Scientist: The target is a LexA family protein from Turicibacter sanguinis, possibly just one domain of it, and the binder is a nanobody. Both chains are numbered sequentially, without an antibody scheme.

Target: MRIVDGDSMNNVVNDGMYAIIEKRPVVSNVEIAVVLIDNEVGMLKRFFQIDESTVILKPDSSNPEHKSMMFEGNDINRLKILGRYIGHVSPMENLL

Starting nanobody: EVQLVESGGGLVQAGGSLRLSCVASGITDDDYLIAWYRQPPGNERDWVATIFGSFTKYADSVKGRFTVSRDNAKNTLYLQMNSLEPEDTATYYCWDYERQIWGQGTLVTVSS

This is the structural model for those sequences.
């Protein structure tokens, strides 16, 4: 599981929840992926591969400041798929 | 509910021009990920062009002749088709990648 940090996917999962990830190197269009960009900290984004040389990562958020990202040609090599988001759970923090 | 409605198809002579419209009702974000496809008679649907924000991409067979654009105020995408050839005869569809829906299509016939 991975903790969600931020509101870029808040139409699906809120900040502070634990995301449940099915570990695999690929996802299908419209699925939410955990991705690395330039081997940095993983993020959740909705995944769209348009063709062999074009990938788009979209937030799914009520906050319009989050922007989609596009990777074309050799820029696709900056992406690594860590897994597919399959659900989430809330932490039990209000009782402690 | 989200719907895609294509219009503007018709009969045109080779060398002519035609502009198609795709109205995307019910979409609220400015960041549409929508493509034009076409299905020639008796064939599979072929990708024509994609628009995403200000970015556009075209199939090699239409590059330089077709232009996609959009009017966000009207939730409408356009396909300007110039220098039409008989091989461009097809039913033209909009496809919304995010919602996984097709429009009903608009028929374009290019006569020689």
């Amino acid at each position: 599981m991975r903790i969600v940090d931020g509101d870029s996917m808040n139409n699906v999962v809120n900040d502070g929840m634990y995301a449940i990830i099915e570990k695999r190197p690929v996802v299908s269009n419209v699925e939410i992926a955990v991705v690395l960009i330039d081997n940095e900290v993983g993020m959740l984004k909705r995944f769209f591969q348009i063709d062999e040389s074009t990938v788009i990562l979209k937030p799914d958020s009520s906050n319009p400041e989050h922007k989609s990202m596009m990777f074309e040609g050799n820029d696709i090599n900056r992406l690594k798929i860590l897994g597919r988001y399959i659900g989430h759970v809330s932490p039990m923090e209000n009782l402690l | 509910e989200v719907q895609l409605v294509e219009s503007g198809g018709g009969l045109v002579q080779a060398g002519g021009s035609l502009r198609l419209s795709c109205v995307a009702s019910g979409i609220t974000d400015d960041d549409y990920l929508i493509a034009w496809y076409r299905q020639p008679p008796g064939n599979e649907r072929d990708w024509v062009a994609t628009i995403f924000g200000s970015f556009t991409k075209y199939a090699d067979s239409v590059k330089g002749r077709f232009t996609v654009s959009r009017d966000n105020a009207k939730n409408t995408l356009y396909l300007q088709m110039n220098s039409l050839e008989p091989e461009d005869t097809a039913t033209y569809y909009c496809w919304d990648y995010e919602r996984q829906i097709w429009g009903q299509g608009t028929l374009v016939t290019v006569s020689s």

What is the site like?

Colleague: It consists mostly of strands, where the target's hydrophobic F48, I50, I56 and M70 lie among charged D51, K58 and E72. The binder's L33, F52, F55 and Y97 cover the hydrophobic patch, its D31 and E98 pair with target K58, and its K57 pairs with target D51. All structures and binding changes here come from a prediction model's assessment of each interface, not from measurement.

Scientist: Each round starts from the best design so far, the parent sequence. What does L33I+F55I+Y97K do to the binder?

Colleague: It is predicted to weaken binding. In CDR1, I33 keeps leucine's contacts and adds target K58. In CDR2, I55 holds target M70 but loses E72. In CDR3, K97 still lies against target F48 and I50 and hydrogen-bonds to the Q49 backbone. Losing aromatic rings may be costly, but the replacements can't be judged separately.

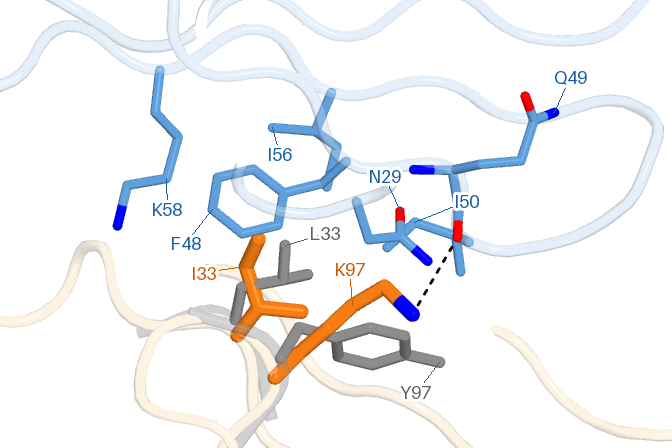
Y97K and L33I near target F48, Q49, I50 and I56, with old side chains gray, new ones orange and target residues blue. Dashes in these pictures mark polar contacts in a single prediction; the text goes by what most predictions agree on, which may be fewer bonds.

Scientist: And F52T+K57R+Y97T?

Colleague: By the model, that is less likely to bind, and no reliable arrangement emerges. Threonines offer less surface than the rings that covered target I56, F48 and I50. Arginine keeps the charge facing target D51 but changes its shape.

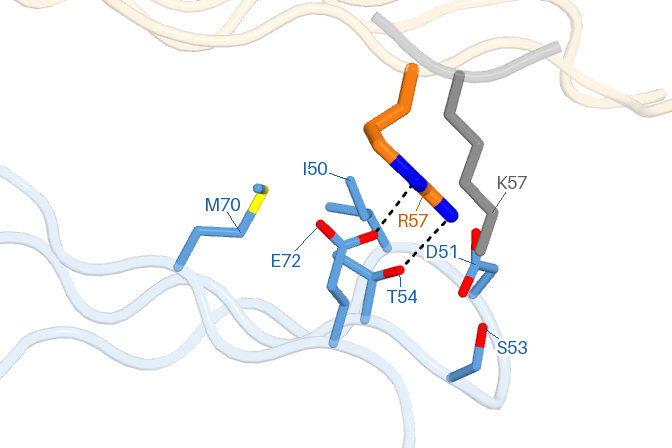
K57R beside target D51, S53 and T54.

Scientist: What about D31A+F52M+Y97Q?

Colleague: Predicted binding weakens. Binder A31 keeps the backbone hydrogen bond to target K58, but alanine cannot form the salt bridge or the hydrogen bond to S68. M52 still covers target I56, while Q97 leaves I50 and hydrogen-bonds to N29. Lost charge pairing and thinner hydrophobic cover could both contribute.

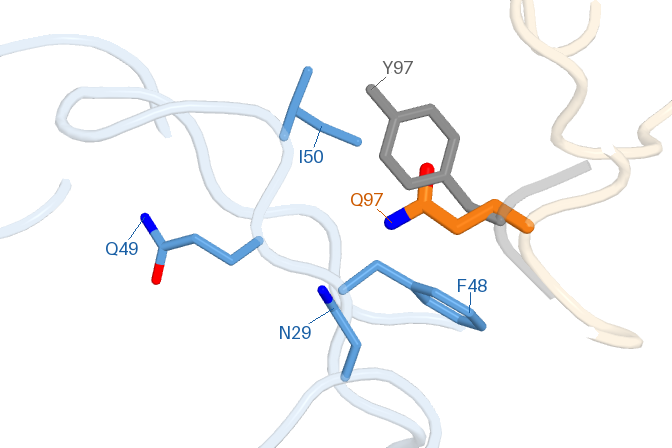
Y97Q among target N29, F48 and I50.

Scientist: What happens with L33P alone?

Colleague: It is predicted to weaken binding, and the model can't place the nanobody with confidence. Leucine touched target F48, I50 and I56. Proline reaches less far and constrains the backbone, which may distort CDR1.

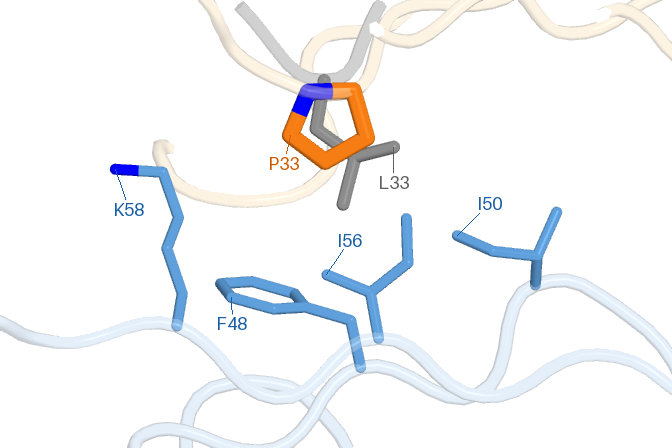
L33P facing target F48, I50 and I56.

Scientist: How does D31Y+F52S+E98K fare?

Colleague: It is far less likely to bind, by the model, with no dependable structure. Both acids that paired with target K58 are gone, and binder K98 would put a like charge beside it. Serine also removes the ring over target I56.

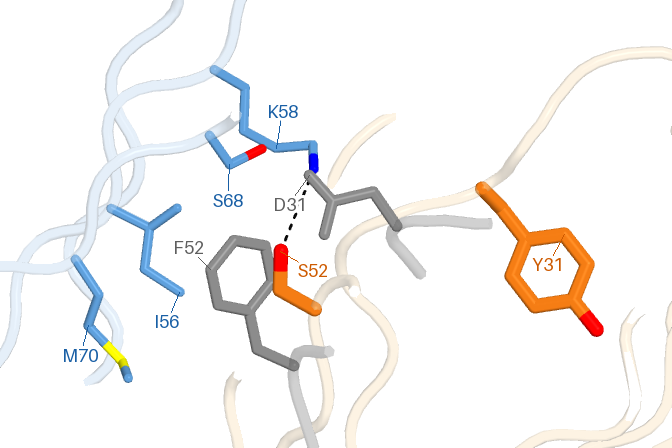
F52S and D31Y near target I56, K58 and S68.

Scientist: And L33I by itself?

Colleague: That is predicted to strengthen binding, so it enters the parent sequence. Isoleucine keeps target F48 and I56 but loses I50, while binder Y97 leaves F48 and gains a hydrogen bond to the I50 backbone. The contacts don't clearly explain the gain, though branching near the backbone may improve the fit. The first round's loss thus probably involved its other replacements.

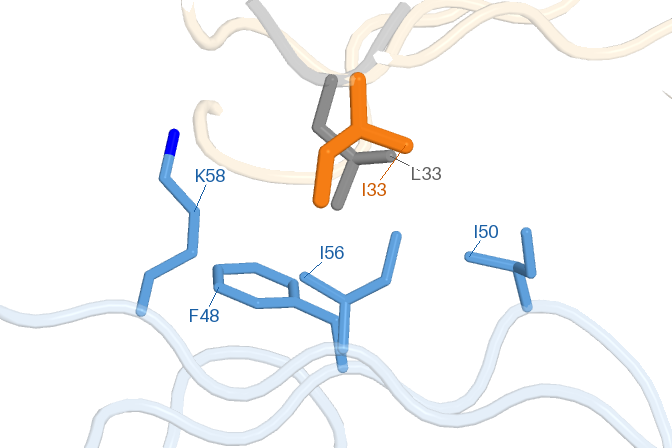
L33I beside target F48, I50 and I56.

Scientist: What does F52L do on that background?

Colleague: The model expects weaker binding. The binder's phenylalanine reaches target I56, S68 and M70 in this parent sequence, and leucine loses M70. Binder K57 gains a salt bridge to target E72, evidently without compensating. Hydrophobic character alone seems insufficient at 52.

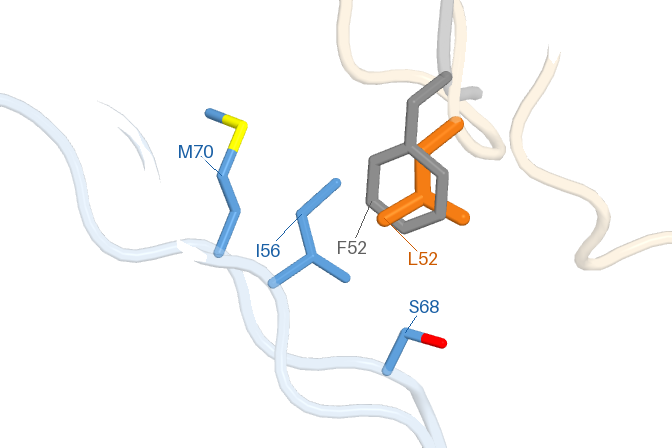
F52L near target I56, S68 and M70.

Scientist: How about F55W+Y97V+Q100W?

Colleague: Predicted binding weakens greatly, and the complex is too uncertain to read contacts from. Valine replaces the ring beside target I50, while bulky tryptophans replace the residues against M70 and V30. Any of these could be responsible.

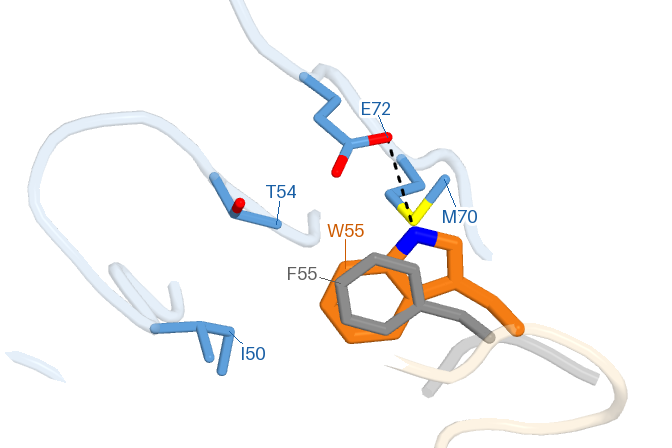
F55W near target I50, T54, M70 and E72.

Scientist: And Y32E+I33W+F55M?

Colleague: The model makes this much less likely to bind and finds no trustworthy placement. Binder Y32 only grazed target K58, but I33 sat against F48 and I56, where tryptophan may be too large. Methionine also removes the ring beside target M70.

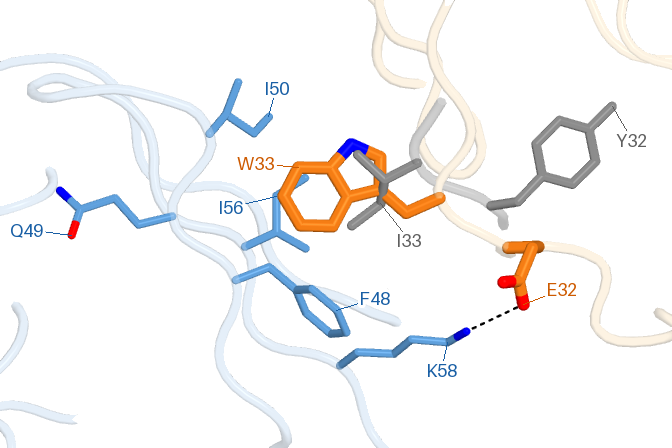
I33W and Y32E near target F48, I56 and K58.

Scientist: What does E98N do?

Colleague: It is predicted to weaken binding. The binder's glutamate lay against target F48 and formed a salt bridge with K58, whereas neutral asparagine merely touches K58. As a lone replacement, it suggests that an acid matters here, although the F48 contact goes too.

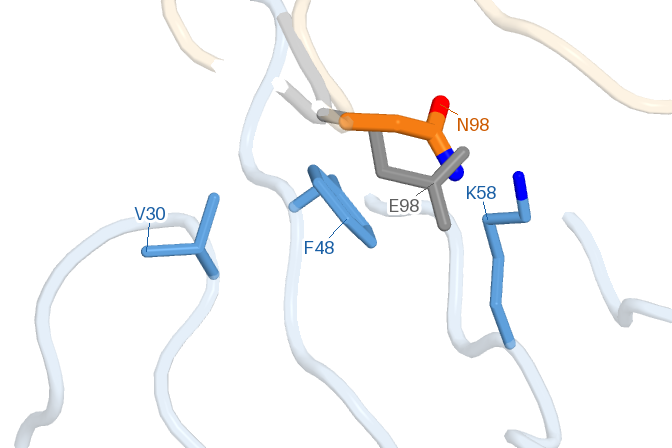
E98N beside target F48 and K58.

Scientist: And F52S alone?

Colleague: It is less likely to bind, by the model. Serine only brushes target I56 and S68 and misses M70, and binder D31 loses its salt bridge to K58. As with leucine, the result suggests that position 52 benefits from a broad side chain.

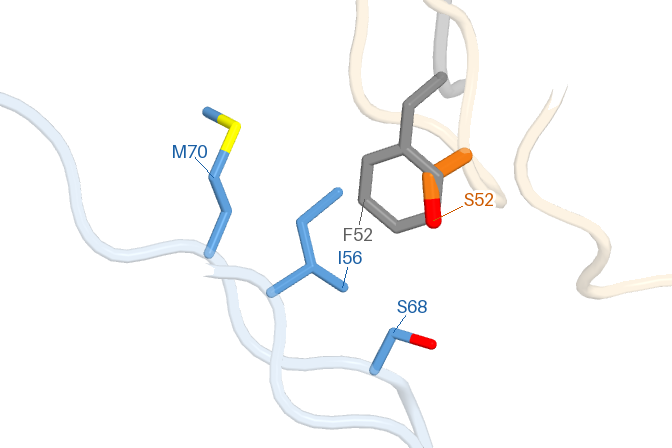
F52S facing target I56, S68 and M70.

Scientist: What comes of Y32D+Y97F+E98D?

Colleague: Predicted binding strengthens, and all three join the parent sequence. Binder F97 stays against target I50, giving up tyrosine's hydrogen bond to the backbone. D98, unlike asparagine, keeps both the F48 contact and the K58 salt bridge. D32 hardly meets target K58, though its negative charge may help nearby. No single replacement can take the credit.

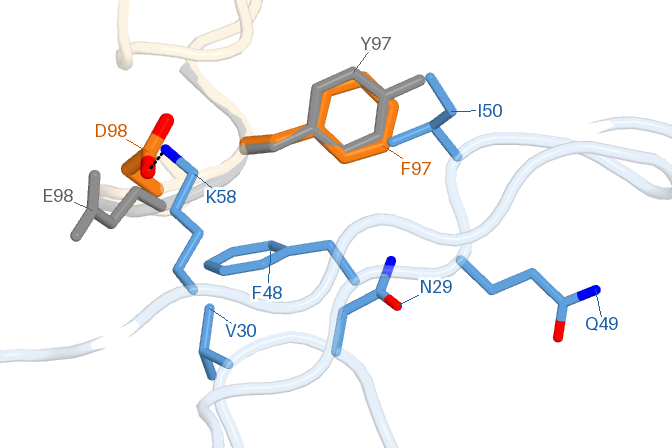
Y97F and E98D near target F48, I50 and K58.

Scientist: What about I34L+G53L+F55W?

Colleague: That is more likely to bind, by the model, and becomes the parent sequence. Binder positions 34 and 53 make no lasting target contact before or after. Where F55 touched target M70 and E72, W55 also reaches I50 and T54 and hydrogen-bonds to E72, as its ring NH allows. That is a plausible explanation, though the leucines could act indirectly. Tryptophan's earlier poor showing may reflect its companion replacements or the different background.

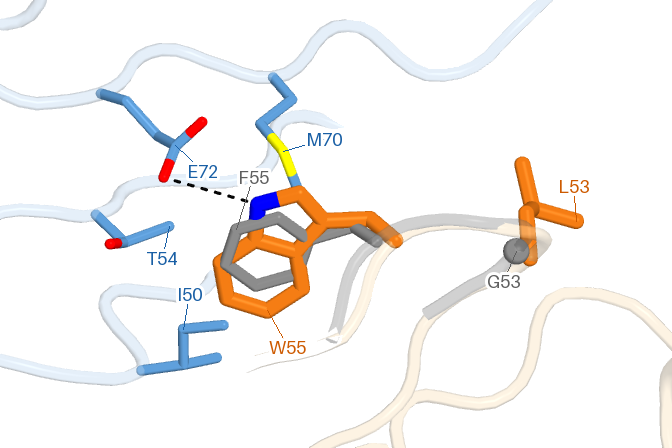
F55W and G53L with target I50, T54, M70 and E72.

Scientist: And S54G+F97K+D98N?

Colleague: It is predicted to weaken binding sharply, leaving no credible arrangement. Binder S54 had no stable contact, but lysine replaces the ring on target I50, and asparagine removes the charge that paired with K58. The latter echoes E98N.

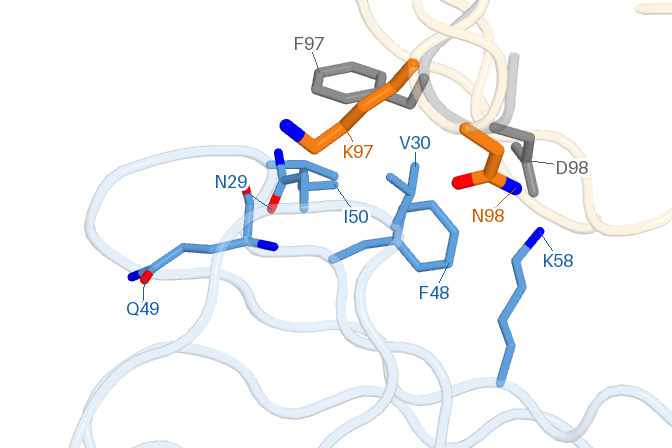
D98N and F97K near target F48, I50 and K58, with the variant overlaid on the earlier design's pose.

Scientist: How does D31E+F97L+D98Y compare?

Colleague: By the model, it is far less likely to bind. Binder E31 gains contacts with target K67 and S68, and Y98 touches R46 and hydrogen-bonds to D60, but neither keeps a salt bridge to K58. L97 shifts from target I50 to F48. The new contacts apparently can't make up for those lost.

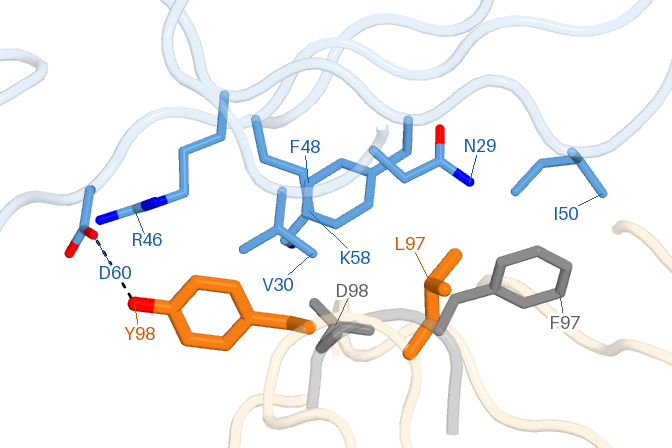
D98Y and F97L among target R46, F48, I50, K58 and D60.

Scientist: And D31E+W55L+F97V?

Colleague: Binding is predicted to weaken. The longer E31 again lacks the salt bridge to target K58. Binder L55 retains only M70, losing the E72 hydrogen bond, and V97 moves from I50 to F48. Smaller side chains seem to cover this surface less well, though the effects are entangled.

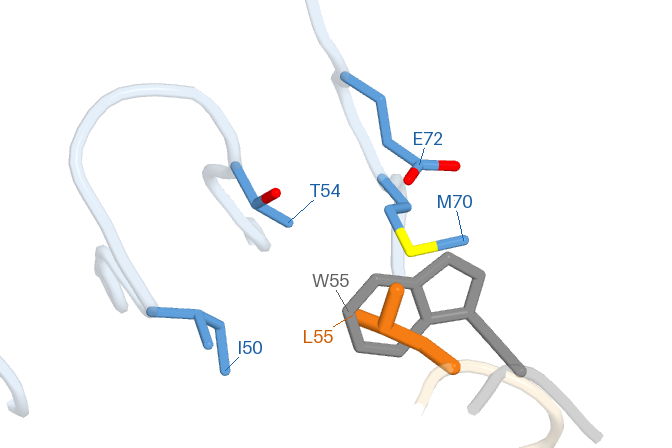
W55L near target I50, T54, M70 and E72.

Scientist: Which design comes out best overall?

Colleague: The one carrying Y32D+L33I+I34L+G53L+F55W+Y97F+E98D. It is predicted to bind far more strongly than the start, with a confidently modelled interface.

Its sequence: EVQLVESGGGLVQAGGSLRLSCVASGITDDDDILAWYRQPPGNERDWVATIFLSWTKYADSVKGRFTVSRDNAKNTLYLQMNSLEPEDTATYYCWDFDRQIWGQGTLVTVSS

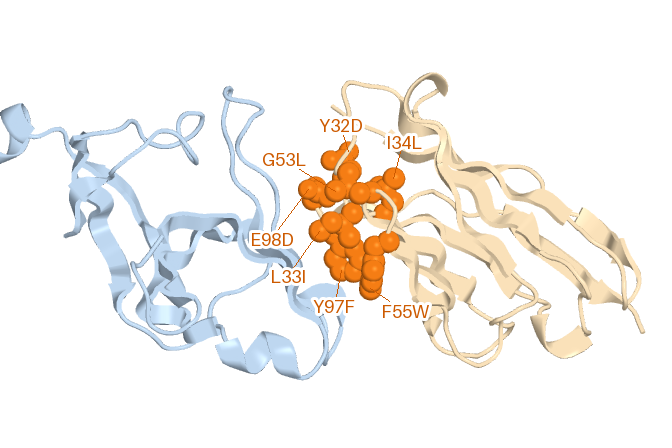
The whole final complex, with the target pale blue, the binder pale orange and side chains that differ from the start as orange spheres.

Scientist: So what does this target want from a binder?

Colleague: The predictions favor hydrophobic cover flanked by matched charges. On the binder, that means isoleucine at 33 against target F48, I50 and I56, phenylalanine at 52 over I56 and M70, and aromatic rings at 55 and 97, with W55 bonding to E72 and F97 resting on I50. Aspartates at 31 and 98 pair with target K58, K57 pairs with D51, and Q100 touches V30.

Single replacements argue against proline at 33, leucine or serine at 52, and a neutral amide at 98. With less certainty, since they come from combinations, the predictions also disfavor tryptophan at 33, anything replacing D31, and nonaromatic side chains at 55 or 97.